Client: The target is an Eco29kI family restriction endonuclease from bacteria, and what stands out at the site is a tryptophan on a helix, with leucines and isoleucines nearby. The target sequence is: MLRHDAEKLPPAEVFPGAGIYAIYYRGKLPLYGPLVAANAKRWRFPIYVGKATPPGGRKGKHFADEAPLTSSVYKRLQEHAESISQTKDLNLDDFRCRHLFVDEIWISLAESLLIDITQPVWNCVLDGFGNHPVGKQRSEGQRPTWDTLHPGREWARDLSANRLTPSDLISRVTEHLREFFAHPPDMDALLPR

My 63-residue starting minibinder is: MSDRFRRRFAKSEAKAARYLVRKFRGEGSSRELRRLLRSAKRDILLKVLWAFGQDELYEAVLR

Structure prediction before any mutation:
Amino acid sequence: MLRHDAEKLPPAEVFPGAGIYAIYYRGKLPLYGPLVAANAKRWRFPIYVGKATPPGGRKGKHFADEAPLTSSVYKRLQEHAESISQTKDLNLDDFRCRHLFVDEIWISLAESLLIDITQPVWNCVLDGFGNHPVGKQRSEGQRPTWDTLHPGREWARDLSANRLTPSDLISRVTEHLREFFAHPPDMDALLPR
Amino acid sequence: MSDRFRRRFAKSEAKAARYLVRKFRGEGSSRELRRLLRSAKRDILLKVLWAFGQDELYEAVLR
């Protein structure tokens, strides 16, 4: 029995709730070929896993979006769709997502479990995909490795170059995907090889 | 999700972490706490596996 089919990123309709979510990729970049192959029949292995906690009150104004404050998961997915849309090499239509509403006290545990199980490359190898632009203080930091490999977000372009080059990051992503699909995490009941 | 489980650990991750630290210091029996946390972790794991399409792992953990 299917729970929820993987859906468009962002989902077509706003929904309330907090919890965790996964983003899946099935595009044409050769770098992600092993991931795309593993997802050929169904959306199994995410490229990114994240969480969205309930707001601590009426603090959502700093994001200035149209989503209600109680739509924490939807809002994060919408922000991630925007980040992907801003890149020069990623196509939003190549992505899908799933989510799970989780009680606030368990959100961090649930996220950690899914990350441990699926080892998503945008969590484990690249950093910064989930970052938000901040005021002028961002100009002193290094460009995140995600933005180094997938350039397009304007706020990240003004940051100092990362010490790791795109070539370094390609090598790291390639090694991670090779290792994961050769030796997936051992839960004794790991997926058939 | 069991409401009874939530009530037992309802406050916050910080409170649960402090409780675990006291138990790791060897005060009283940690066995009951470990069993409660293991059971909670198993239930969360099953929900995650089911929700995110990890069907084979889901069935294996059920066994």

Consultant: Every structure here is a prediction, and every verdict on binding is computed from those structures, not measured. The tryptophan is target W106, which meets A40 and I44 on the binder's second helix. Edits always refer to the binder, and the parent sequence is the best design so far.

Client: What happens with A10→S + F52→H + G53→Q?

Consultant: Predicted affinity falls, and the candidate has no reliable binding pose. In the parent, F52 nestles among target I20, Y21, A22, L100 and L114, where a more polar histidine may fit poorly. But G53→Q also removes a flexible loop glycine, so the cause is uncertain. A10 has no steady contact to lose.

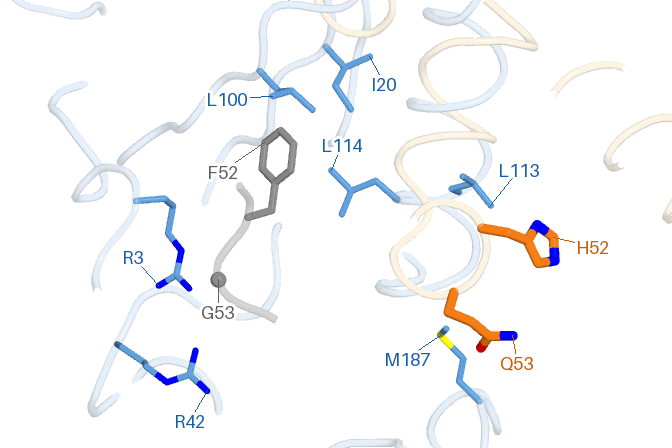
F52→H + G53→Q laid onto the parent's pose near target R3, I20, L100 and L114, with old side chains gray, new ones orange and target residues blue. The close-ups each come from a single predicted structure, whose polar contacts are dashed; only those that persist from model to model count as bonds in the text.

Client: And F5→S + W50→K?

Consultant: The modelled interface holds about level, so the parent stays. W50 lies against target R3, whereas the lysine only grazes target H4. The pose shifts and binder D55 loses its salt bridge to R3, apparently at little net cost. Position 5 makes no steady contact either way.

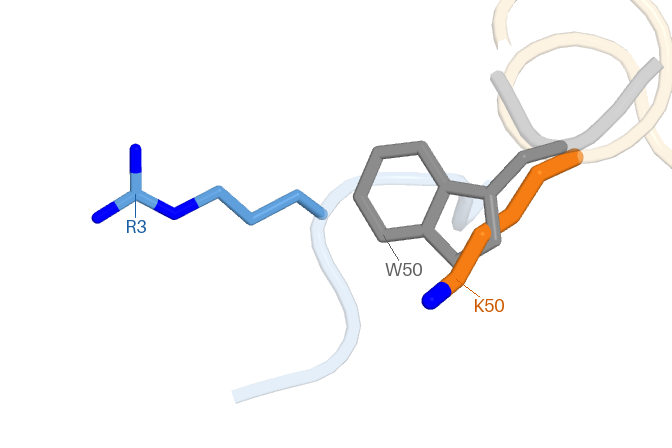
W50→K beside target R3.

Client: How about I44→V + A51→V + A60→E?

Consultant: This is predicted to impair binding, and the pose becomes uncertain. I44 rests on target W106, A110 and L113, and A51 on target L100. Valine may underfill the first spot or crowd the second. A60, in the third helix, has no steady contact.

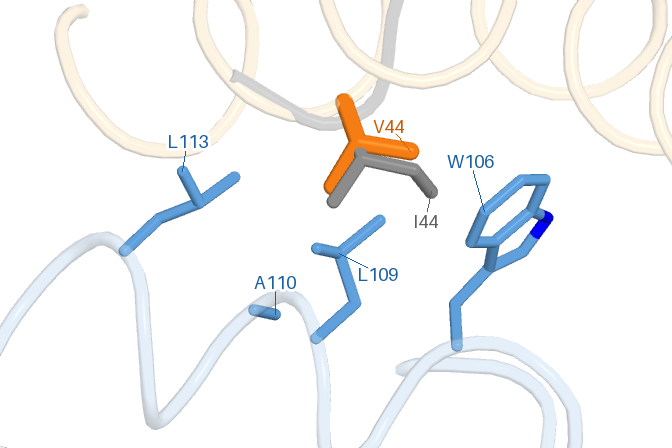
I44→V among target W106, L109, A110 and L113.

Client: What does F9→I + L57→Y do?

Consultant: The modelled interface improves, and this becomes the parent sequence. L57 touches target M187 and L190. The tyrosine keeps M187, reaches target I117 and hydrogen-bonds to the backbone of target P185, a plausible benefit of a ring tipped with a hydroxyl. Binder K41 and L45 also gain contacts, with target P192 and L113 respectively. Position 9 has no steady contact, though an indirect contribution is possible.

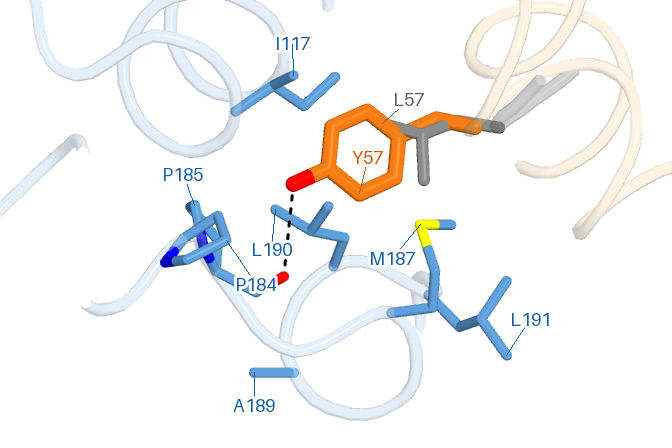
L57→Y near target I117, P185, M187 and L190.

Client: What about A10→W + W50→Q + F52→V?

Consultant: Predicted affinity falls sharply, with no dependable pose. Valine probably cannot fill the hydrophobic pocket that F52 occupies. The candidate also replaces the ring lying on target R3 and adds bulk at position 10, so the blame may be shared.

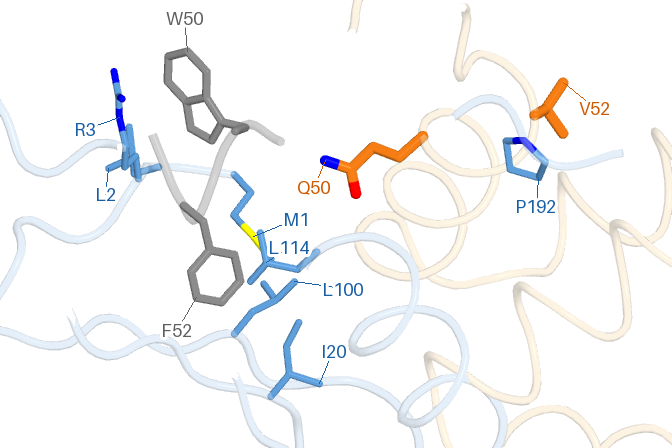
F52→V + W50→Q laid onto the parent's pose near target R3, I20, L100 and L114.

Client: And A40→S + F52→V + Y57→M?

Consultant: These are computed to be strongly unfavorable, leaving the binder's placement unresolved. Besides shrinking F52, they put a polar serine against target W106 and remove the hydroxyl that bonds to target P185. Any of these could matter.

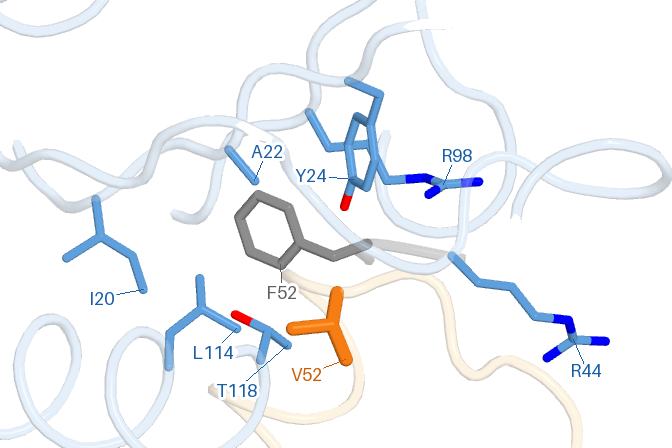
F52→V amid target I20, A22, Y24, R98 and L114.

Client: How does A10→G + K11→L + D55→N fare?

Consultant: The modelled interface deteriorates, and no clear pose emerges. D55 forms salt bridges with target R3 and R42, which neutral asparagine cannot preserve. A10 and K11 make no steady contact, but glycine might loosen the first helix.

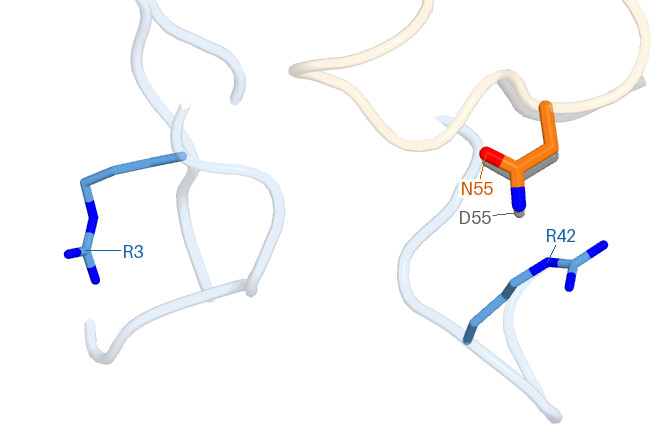
D55→N beside target R3 and R42.

Client: What comes of I44→Y + V61→I?

Consultant: A large fall in predicted affinity, without a trustworthy pose. I44 fits against target W106 and A110, and tyrosine may be too bulky between the helices. V61 touches target M187 and L191, so extra bulk there could also interfere.

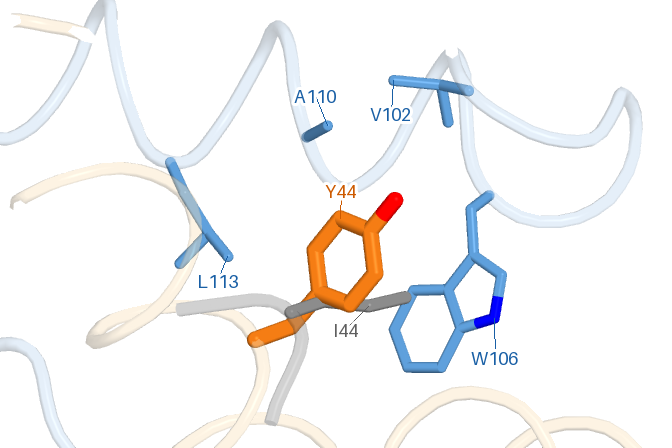
I44→Y near target V102, W106, A110 and L113.

Client: And K15→R + K47→R + W50→K?

Consultant: Together they are predicted to improve binding, and all are carried forward. K47 only brushes target L100, while arginine lies against it and hydrogen-bonds to the backbone of target F101. R15 gains a hydrogen bond to target S108, despite approaching the like charge of target K51. Arginine's longer reach may outweigh the loss of target R3 contacts by position 50 and D55.

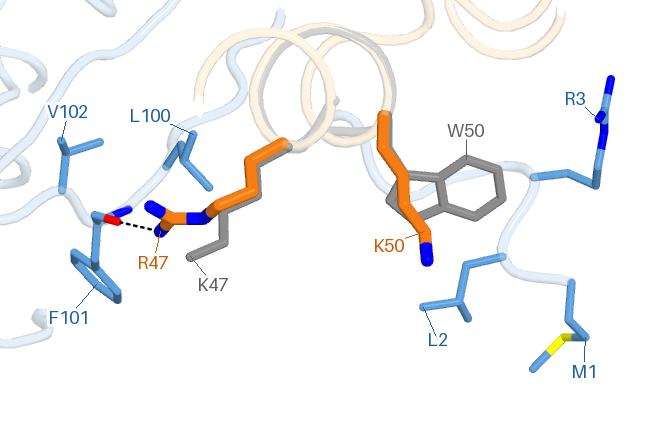
W50→K + K47→R near target R3, L100, F101 and V102.

Client: What about I44→L + R47→F?

Consultant: The modelled interface deteriorates badly, with no settled pose. Phenylalanine cannot make R47's hydrogen bond to target F101. Leucine matches I44 in size but branches differently, which may spoil the fit on target W106 and A110.

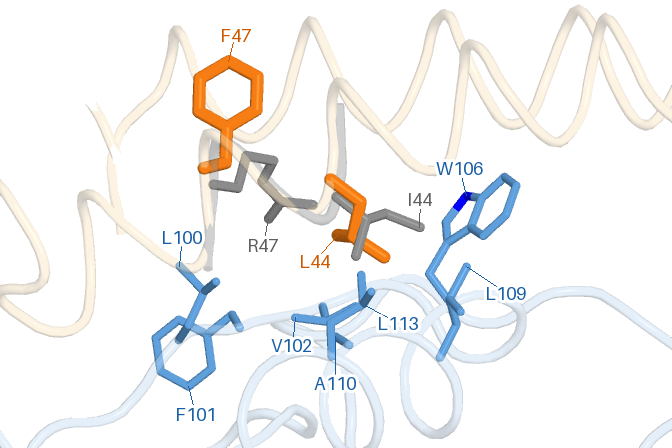
I44→L + R47→F near target L100, F101, W106 and A110.

Client: And E13→Q + I44→M + R47→Q?

Consultant: They are predicted to impair binding severely, and the pose is again unreliable. Glutamine may be too short to reach target F101, and flexible methionine may fit target W106 less snugly than isoleucine. E13 only skims target L109. Positions 44 and 47 change together again, so their effects remain entangled.

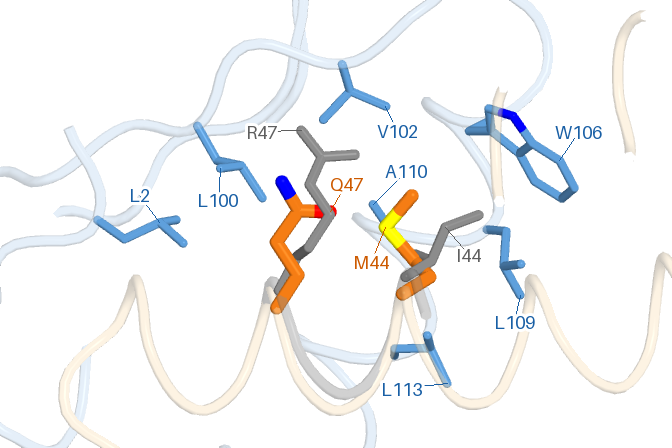
I44→M + R47→Q near target L100, V102, W106 and A110.

Client: How does R8→G + L45→R + F52→N do?

Consultant: Predicted affinity drops steeply, and no convincing pose remains. R8 touches target I115, L45 touches target L113 and M187, and F52 fills its pocket. The edits remove the first side chain and make the others charged or polar, all plausibly costly on a greasy surface.

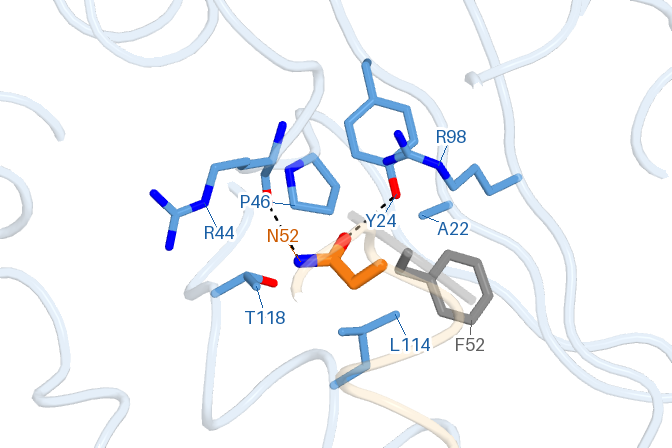
F52→N near target A22, Y24, R98 and L114.

Client: What about K41→Y + Y57→L?

Consultant: Predicted affinity is essentially unchanged, and the parent stays. Y41 keeps the lysine's contacts with target L109 and P192, adds L113 and L190, and hydrogen-bonds to the L190 backbone. L57 keeps target M187 but loses I117 and the bond to P185. Gain and loss may cancel.

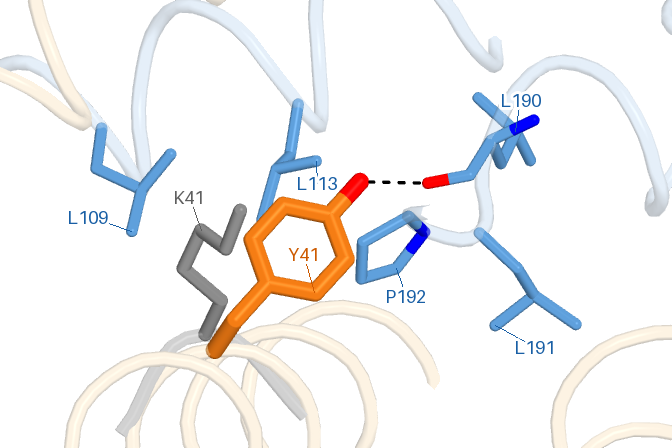
K41→Y among target L109, L113, L190 and P192.

Client: And Y19→N + F52→V + E56→K?

Consultant: This candidate is computed to be highly unfavorable and has no credible pose. It shrinks F52, removes the ring resting on target I105, and reverses the charge of E56, which pairs with target R42 and R44. Lysine would be expected to repel those arginines.

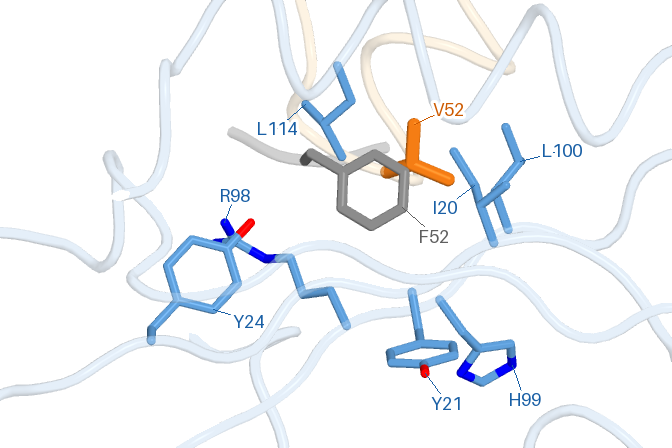
F52→V laid onto the parent's pose near target I20, Y21, L100 and L114.

Client: What happens with L49→V + E56→I?

Consultant: The modelled interface deteriorates greatly. L49 reaches target I117 and M187, but the shorter valine has no steady contact. I56 finds target F45, I117 and T118, giving up the salt bridges to R42 and R44. The new hydrophobic contacts apparently cannot repay these losses.

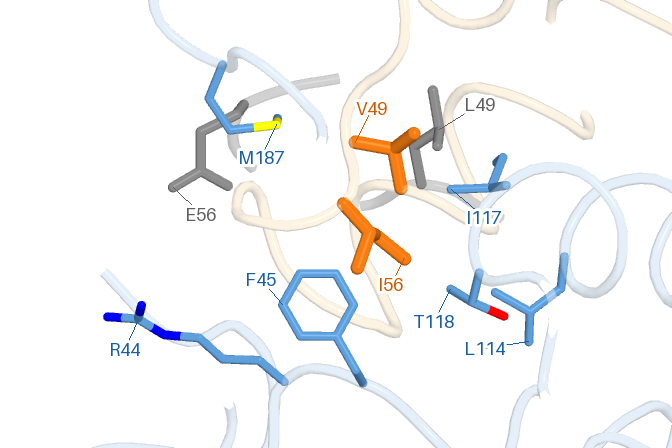
E56→I + L49→V, with the parent laid onto the new pose, near target R44, F45, I117 and M187.

Client: And D3→S + Y57→L?

Consultant: Predicted affinity falls. Position 3 has no steady contact before or after, while leucine again gives up target I117 and the P185 hydrogen bond. That suggests tyrosine is useful at 57, and that Y41 offsets its loss in the earlier candidate.

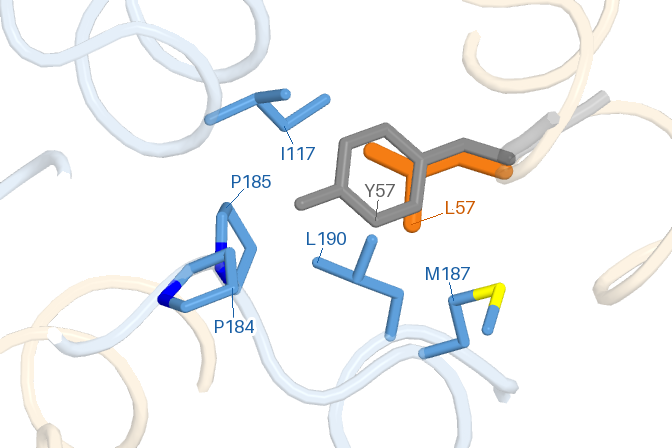
Y57→L near target I117, P185 and M187.

Client: How about S12→A + A16→G + A40→I?

Consultant: The modelled interface improves markedly, giving a new parent sequence. A12 gives up serine's hydrogen bond to target S112 and sits against target S108 and L109. G16 only grazes target I105 and W106, where alanine presses on W106, and the larger I40 keeps its contact with that ring. Smaller residues may let the first helix settle closer: binder F5 now touches target I115 and C124, and binder R6 forms a salt bridge with target D116. No edit can be credited alone.

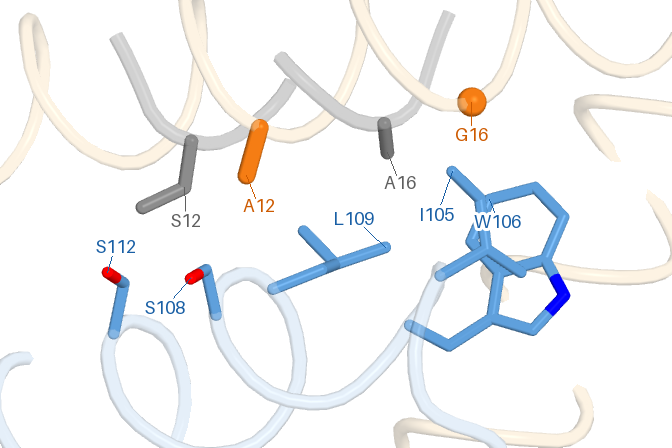
S12→A + A16→G near target I105, W106, S108, L109 and S112.

Client: What does F5→S + A60→E do?

Consultant: The pair is computed to be favorable and is kept. S5 trades contact with target I115 and C124 for a hydrogen bond to target D116. E60 lies against target M187, which alanine hardly reaches, and binder K41 gains a hydrogen bond to the target L190 backbone. Both edits appear in earlier candidates that bring no gain, so their value probably depends on the surrounding sequence.

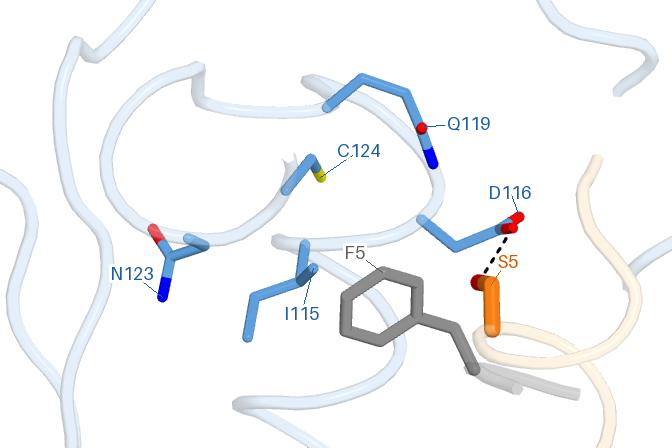
F5→S near target I115, D116 and C124.

Client: Which design is best overall?

Consultant: This latest one, with a confidently modelled interface and predicted affinity far above the start. It carries F5→S + F9→I + S12→A + K15→R + A16→G + A40→I + K47→R + W50→K + L57→Y + A60→E, and reads: MSDRSRRRIAKAEARGARYLVRKFRGEGSSRELRRLLRSIKRDILLRVLKAFGQDEYYEEVLR

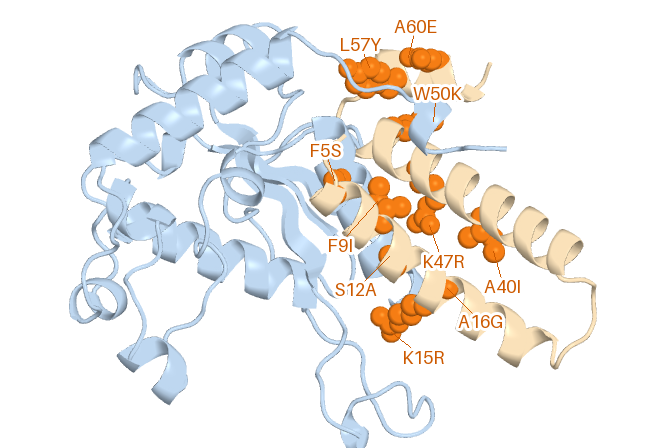
The final complex, with the target pale blue, the binder pale orange and side chains that differ from the start as orange spheres.

Client: So what does this target want from a binder?

Consultant: The predictions favor a hydrophobic core on and just after the second helix: I40 and I44 on target W106, V48 on target A110 and L114, L49 on target I117, and F52 in the pocket around target I20, L100 and L114. Around it, they favor arginine at 47 for the target F101 backbone, an acid at 56 for target R42 and R44, and tyrosine at 57 beside target P185 and M187. On the first helix, they lean toward small residues at 12 and 16 and a serine at 5 facing target D116. Tryptophan at 50 appears dispensable.

They disfavor smaller or more polar residues at 52, replacing I44, shortening L49, putting charge at 45, and removing the acids at 55 or 56. Since every candidate combines edits, these preferences are inferences, best supported at 44 and 52, where each candidate with a substitution lowers predicted affinity.